Engineer: The target is protein arginine methyltransferase NDUFAF7, from Mesangiospermae.

Target sequence: MQAIRKHKFVHILDDPGSADLSAYVDFAAIKHSAMEASDDISVHGPMTQSQLLGSLGINFRVEALMQNCDEKQAESLRTGYWRLVGDGEAPFWEGPDDQTPIGMGSRYLAMAIVNKKQGSPVPF

Starting minibinder: HRVLEVVVEGADGSRVVVIMMMDAEDLASSEDEDVAFPLMLDVLRDAAEDWARKAKGGATIRISIRPEDDDDQ

Folding the sequences together gives this model.
Amino acid sequence: MQAIRKHKFVHILDDPGSADLSAYVDFAAIKHSAMEASDDISVHGPMTQSQLLGSLGINFRVEALMQNCDEKQAESLRTGYWRLVGDGEAPFWEGPDDQTPIGMGSRYLAMAIVNKKQGSPVPF
Amino acid sequence: HRVLEVVVEGADGSRVVVIMMMDAEDLASSEDEDVAFPLMLDVLRDAAEDWARKAKGGATIRISIRPEDDDDQ
Repeated sequence: MQAIRKHKFVHILDDPGSADLSAYVDFAAIKHSAMEASDDISVHGPMTQSQLLGSLGINFRVEALMQNCDEKQAESLRTGYWRLVGDGEAPFWEGPDDQTPIGMGSRYLAMAIVNKKQGSPVPF
Repeated sequence: HRVLEVVVEGADGSRVVVIMMMDAEDLASSEDEDVAFPLMLDVLRDAAEDWARKAKGGATIRISIRPEDDDDQ
């Protein structure tokens, strides 16, 4: 049975079968370990959450979704978009000040670890 | 903090793992945030399908989210 396909949390660098690892993320340490583990592995990034999702076309997806929604749905899409890729308080917010969406797009990082058979994944 | 992992494993031995830190607790508890999570996952799923199409013989896509210990540096 393919446990990895179903729900396994995996330490991707070197620990087969370990599902109880603490969720520590140190991108420099992950990159170093991947490079030492195999010559067949390349590491790409890091990039911010905003850079990743923007390069994957999240803004075009939001625009397409807005073509078929009412004003409340459009506001939810704008705030959700800002939450994912924006930085700081939403400049378009007209609702209550204590509900201003805060963007987190520059606060979080992503990286890709690939074997060289596939090459660099877009957008890495 | 949470860690999101997207894993694409091809039958030809190709493998792509994308790791992204996220904070689901910052996105919780809001009707507006019920839109942000599905939107992000939809974008990542499309990307994973594109990565999977490059694998000969098919590929398995896994997306998982796991908690991160607050005591980390």

Analyst: All structures and changes in binding here are computed predictions, not measurements.

Engineer: What does Met22→Pro + Glu25→Pro + Ala55→Met do to the starting binder?

Analyst: It is predicted to boost binding, and becomes the running best. Binder Met22 only grazes target Tyr108, whereas Pro22 rests against it. The other two positions gain partners, Pro25 meeting target Tyr24 and Met55 reaching target Gln118. Proline rings suit aromatic neighbours and stiffen the backbone, which may help, but the binder also repositions and no substitution can take sole credit.

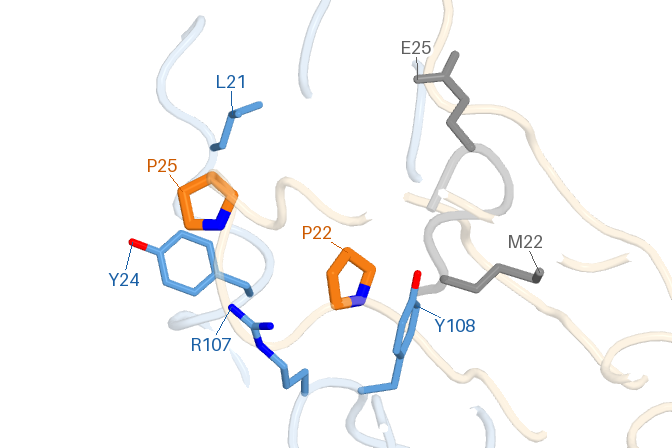
Met22→Pro and Glu25→Pro near target Tyr24 and Tyr108, with old side chains gray, new ones orange and target residues blue. Here and below, any dashes link polar atoms that lie close in one sampled model; the text goes by what most predictions agree on, which may be fewer bonds.

Engineer: And Val35→Ile + Leu39→Asn on that design?

Analyst: This candidate is predicted to diminish binding greatly. Binder loop position 35 touches target Ser76 either way. Leu39, on the binder's helix, nestles among target Ile58, Arg61, Val62 and Leu84, while Asn39 merely brushes target Leu65 and Leu77. A polar amide in that largely greasy patch is the likely cause, so the running best stands.

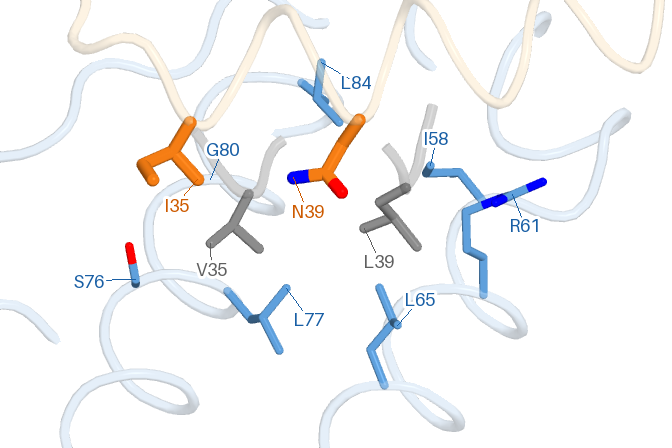
Leu39→Asn and Val35→Ile, with target Ile58, Arg61, Ser76 and Leu84.

Engineer: How about Ile19→Asp + Val43→Gln?

Analyst: Here too, binding is predicted to diminish sharply. Ile19, in the binder's second strand, touches target Phe9 and forms a backbone hydrogen bond with target Met111. Asp19 loses both and lies against target Tyr108. Binder Gln43 gives up valine's contact with target Leu53, though it hydrogen-bonds to target Arg61 and the backbone of Leu56 and Ile58. Those bonds apparently cannot offset disturbed strand pairing and lost hydrophobic contact.

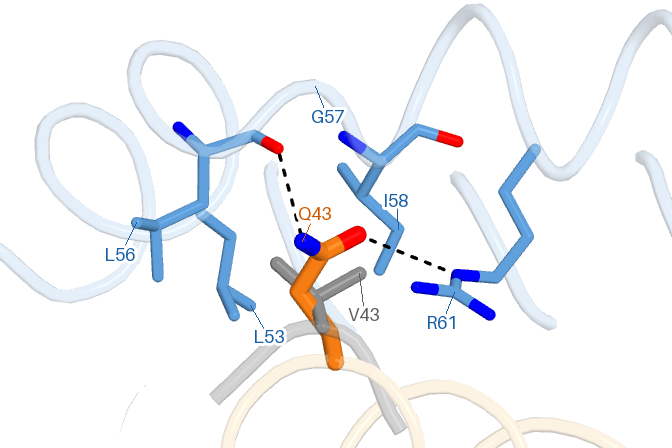
Val43→Gln beside target Leu53, Leu56, Ile58 and Arg61.

Engineer: What happens with Ala24→Met + Pro25→Leu + Arg66→Glu?

Analyst: The set is predicted to diminish binding. Binder Leu25 loses proline's contact with target Tyr24, and positions 24 and 66 lose faint contacts with target Tyr24 and Val10, respectively. Nearby, binder Asp23 drops its backbone bond to target Arg107. Removing proline may loosen this loop, though that effect isn't isolated.

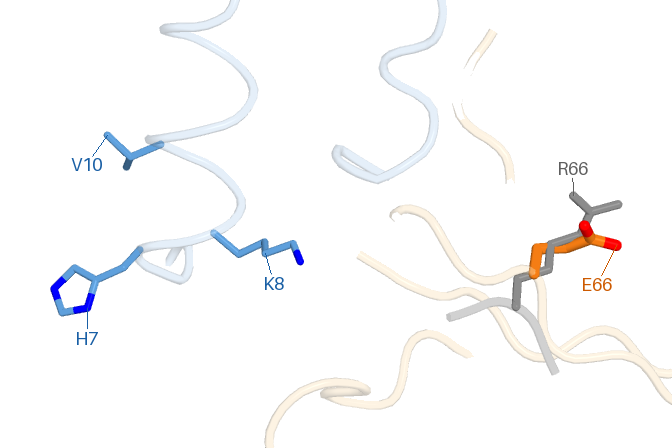
Arg66→Glu near target His7, Lys8 and Val10.

Engineer: Does Val43→Ile + Arg66→Met matter?

Analyst: It is predicted to leave binding about the same. Binder Ile43 keeps valine's partners, target Leu53, Leu56, Ile58 and Arg61, suggesting room for a slightly larger hydrophobic group. Binder Met66 has no lasting contact. Neither is kept.

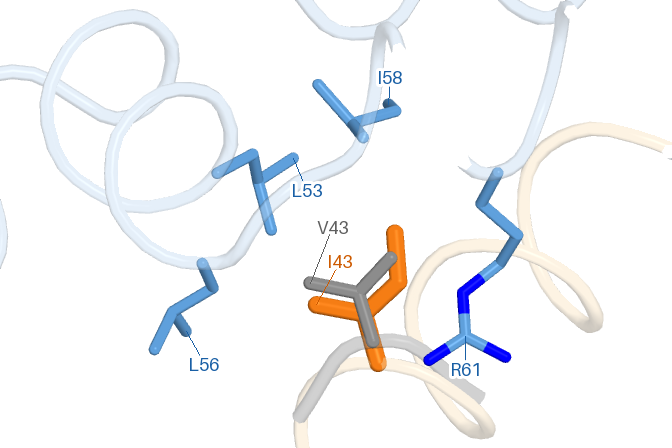
Val43→Ile among target Leu53, Leu56, Ile58 and Arg61.

Engineer: And Met21→Ala + Ser29→Asp?

Analyst: This pair is predicted to boost binding and joins the running best. Binder Ala21 retains the backbone bond to target Leu109 and now touches target Val25. Binder Pro22 gains a backbone bond to that valine, and binder Ile19 reaches target Phe27. The smaller side chain plausibly lets the strand settle closer. Binder position 29 stays out of contact, though its new charge could contribute.

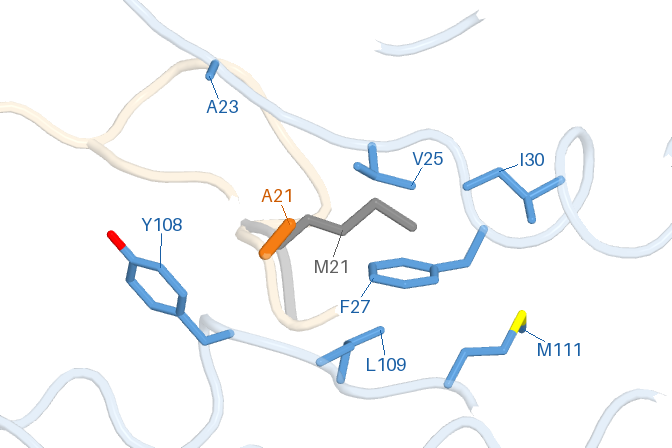
Met21→Ala near target Val25, Phe27 and Leu109.

Engineer: What comes of His1→Gly + Asp71→Ala?

Analyst: A boost in binding is predicted, so both are carried forward. The binder's terminal histidine lies against target Ser22, while glycine only skims that area, and position 71 is out of contact either way. Binder Leu39 regains target Ile58 and Arg61, but binder Leu27 loses target Met104 and Tyr108. The contacts don't clearly explain the gain.

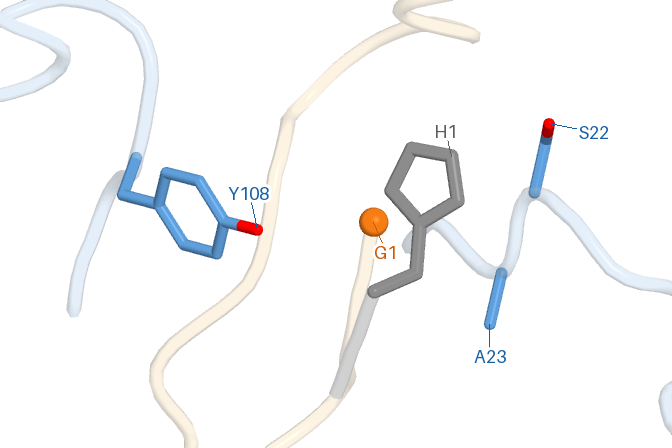
His1→Gly beside target Ser22, Ala23 and Tyr108.

Engineer: How does Val16→Ile + Ile63→Met fare?

Analyst: Predicted binding hardly moves, and the running best stays. Binder Ile16 meets the same target residues as valine, Val114, Gln118 and Pro121, so its extra carbon seems to add little. Position 63, in the binder's third strand, remains off the interface.

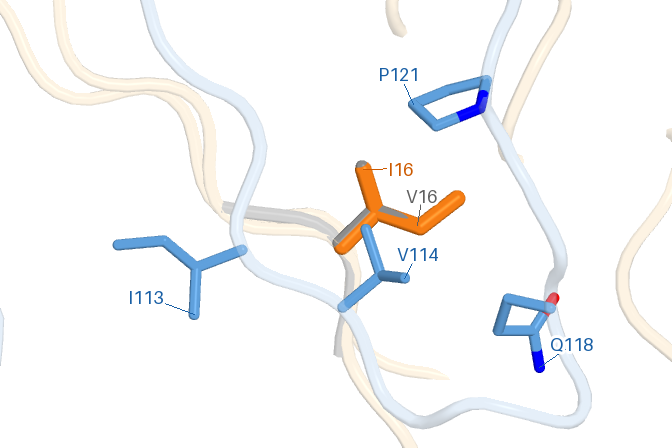
Val16→Ile with target Val114, Gln118 and Pro121.

Engineer: What about Val3→Tyr + Ile19→Lys?

Analyst: Together they are predicted to diminish binding. Val3, in the binder's first strand, touches target Ala23, Tyr24 and Val25, whereas bulky tyrosine keeps only Val25. Binder Lys19 preserves the backbone bond to target Met111 but trades target Leu13 and Phe27 for Ile113. Both charged replacements at 19 come with predicted losses, suggesting a hydrophobic preference, although neither appears alone.

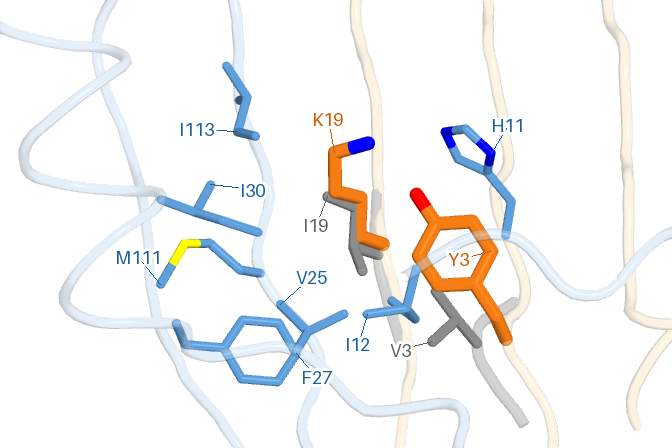
Ile19→Lys and Val3→Tyr near target Val25, Phe27, Met111 and Ile113.

Engineer: And Met40→Leu + Ala47→Gln?

Analyst: No real change in binding is predicted. On the binder's helix, Leu40 covers target Leu53 and Leu84 as methionine does. Binder Gln47 keeps target Leu56 and adds Val122, while binder Leu44 loses target Leu53. The swaps look tolerated but aren't adopted.

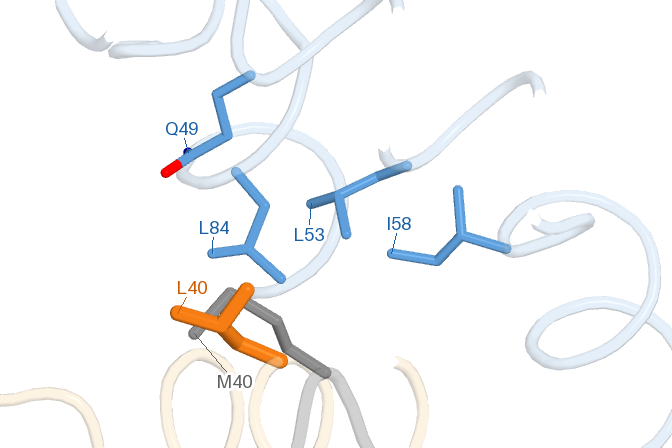
Met40→Leu near target Leu53 and Leu84.

Engineer: What does Arg2→Tyr + Glu31→Pro + Met40→Leu give?

Analyst: That combination is predicted to diminish binding, despite new contacts. Binder Tyr2 keeps arginine's hold on target Tyr108 and adds a hydrogen bond to target Gln49. Binder Pro31 newly meets target Leu84 and Met104, and Leu40 retains its partners. But the binder moves, and its Asp26 loses a salt bridge to target Arg107. Since Leu40 was tolerated before, the other substitutions are likelier causes.

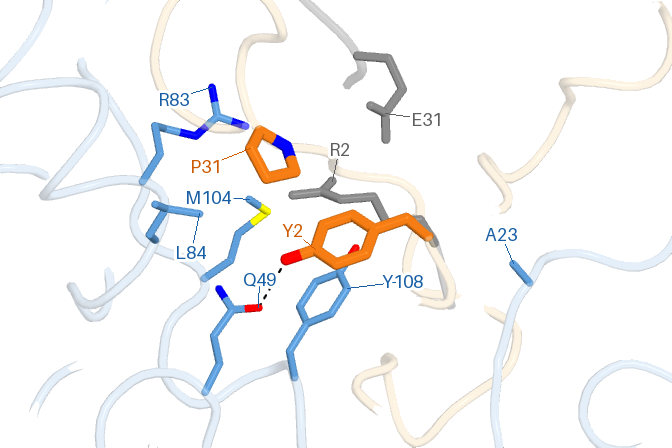
Arg2→Tyr and Glu31→Pro with target Gln49, Leu84, Met104 and Tyr108.

Engineer: And Glu9→Val + Arg66→Glu?

Analyst: Binding is predicted to stay level, so neither is kept. Binder position 9 remains off the interface, and position 66 exchanges a glancing contact with target Ala23 for contact with target Arg5. This hints that Glu66 wasn't the main problem when it accompanied Met24 and Leu25.

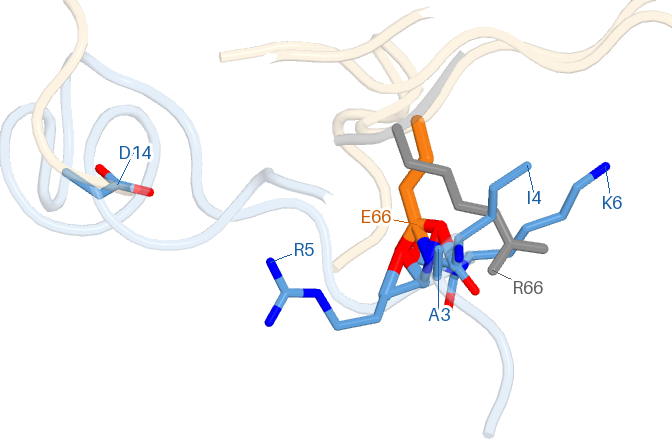
Arg66→Glu near target Arg5 and Lys6.

Engineer: How about Val17→Thr + Asp29→Glu?

Analyst: These leave predicted binding essentially unchanged. Binder Thr17 loses valine's contact with target Phe9 but retains the backbone bond to target Ile113, perhaps because threonine is similarly branched and suits a strand. Binder Glu29 gives up only faint contacts with target Met104 and Tyr108.

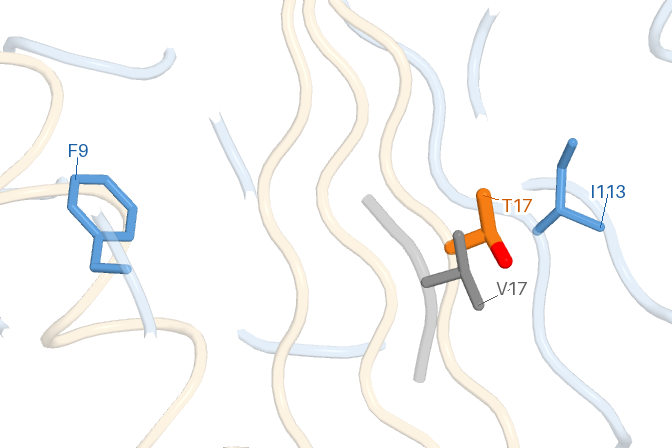
Val17→Thr beside target Phe9 and Ile113.

Engineer: What follows from Leu44→Met + Asp46→Tyr?

Analyst: The prediction is a draw with the running best. Binder Met44 adds target Leu52 to its Leu53 contact. Binder Tyr46 forfeits aspartate's salt bridge to target Arg61, but binder Asp42 forms one instead, which may compensate.

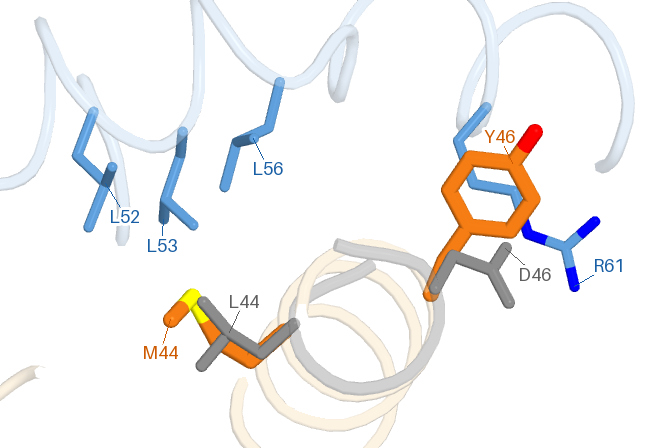
Leu44→Met and Asp46→Tyr with target Leu52, Leu53 and Arg61.

Engineer: And Arg15→Glu + Arg62→Ser?

Analyst: Again, binding is predicted to hold steady. Binder Glu15 loses arginine's contact with target Phe9, yet still pairs with the backbone of target Asn115, and its own backbone bonds to target Gln118. Tolerance of a charge reversal suggests the main chain matters most here. Binder position 62 has no partner either way.

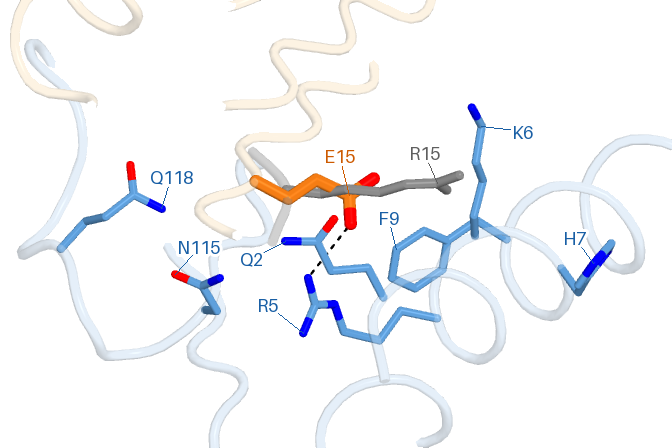
Arg15→Glu near target Phe9, Asn115 and Gln118.

Engineer: What about Arg2→Tyr + Asp23→Ala + Ala24→Ser?

Analyst: This candidate is predicted to diminish binding. Binder Tyr2 again bonds to target Gln49. Binder Ala23 keeps target Leu109 and gains a backbone bond to target Arg107, but loses target Phe27, while Ser24 drifts from target Tyr24. As the binder shifts, its Val3 and Ile19 also lose contacts. Tyr2 appears in both this predicted loss and an earlier one, making it suspect, though it is never isolated.

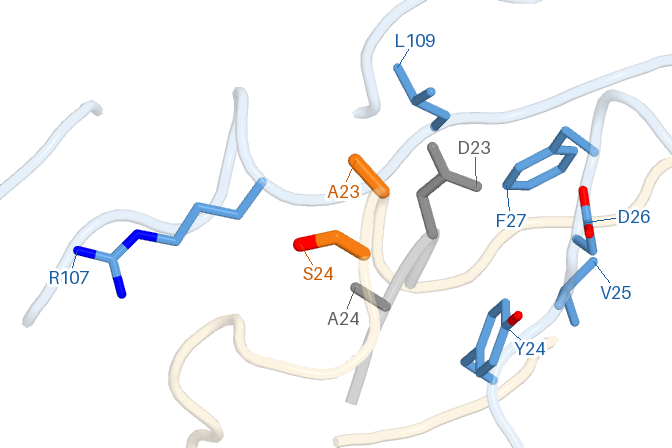
Asp23→Ala and Ala24→Ser near target Tyr24, Phe27, Arg107 and Leu109.

Engineer: And Phe37→Ile + Met55→Leu?

Analyst: It is predicted to make little difference to binding. Binder helix position 37 has no lasting target contact with either residue, and binder Leu55 meets target Gln118 as methionine does. The running best is unchanged.

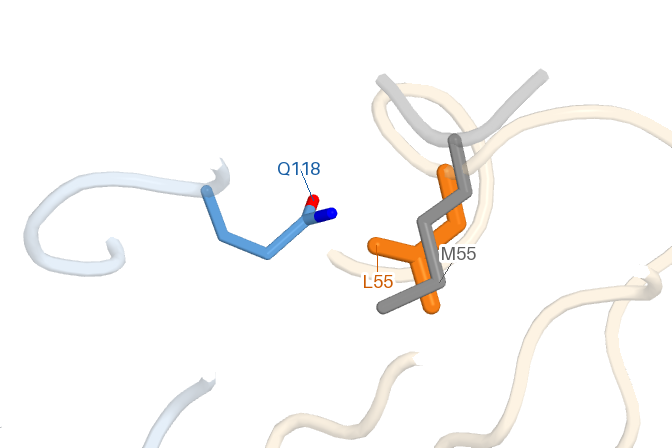
Met55→Leu beside target Gln118.

Engineer: Which design comes out best overall?

Analyst: The one carrying His1→Gly + Met21→Ala + Met22→Pro + Glu25→Pro + Ser29→Asp + Ala55→Met + Asp71→Ala. It is predicted to boost binding greatly over the start, with a confidently modelled interface.

Final sequence: GRVLEVVVEGADGSRVVVIMAPDAPDLADSEDEDVAFPLMLDVLRDAAEDWARKMKGGATIRISIRPEDDADQ

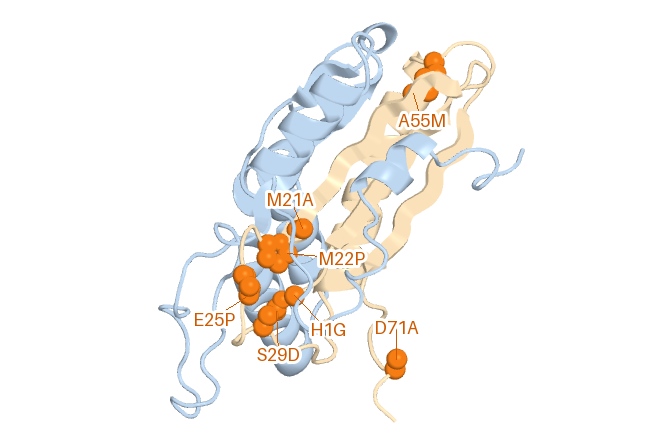
The final complex, with the target pale blue, the binder pale orange and side chains that differ from the start as orange spheres.

Engineer: So what does this target want from a binder?

Analyst: The predictions favor a strand and a helix working together. Binder residues 15, 17, 19 and 21 pair through their backbones with target Asn115, Ile113, Met111 and Leu109. Side chains can vary at 15 and 17, but the better designs have hydrophobic Ile19 against target Leu13 and Phe27, small Ala21, and prolines at 22 and 25 by target Tyr24. Compact Val3 lies alongside, and Val16, Val18 and Met20 add nonpolar contact.

On the binder's helix, the predictions favor hydrophobic side chains at 39, 40, 43 and 44, covering target Leu53, Leu56, Ile58, Val62 and Leu84, with Trp51 against target Pro121. Similar hydrophobic swaps are tolerated at 40, 43 and 44. Around the edges, binder acids pair with target Arg61, Arg83, Arg107 and Lys117.

With the caution that substitutions come in groups, the predictions argue against charge at binder position 19, polar amides at 39 or 43, tyrosine at 2 or 3, and removing Pro25. Extra hydrogen bonds don't appear to repay disrupted hydrophobic packing or strand pairing.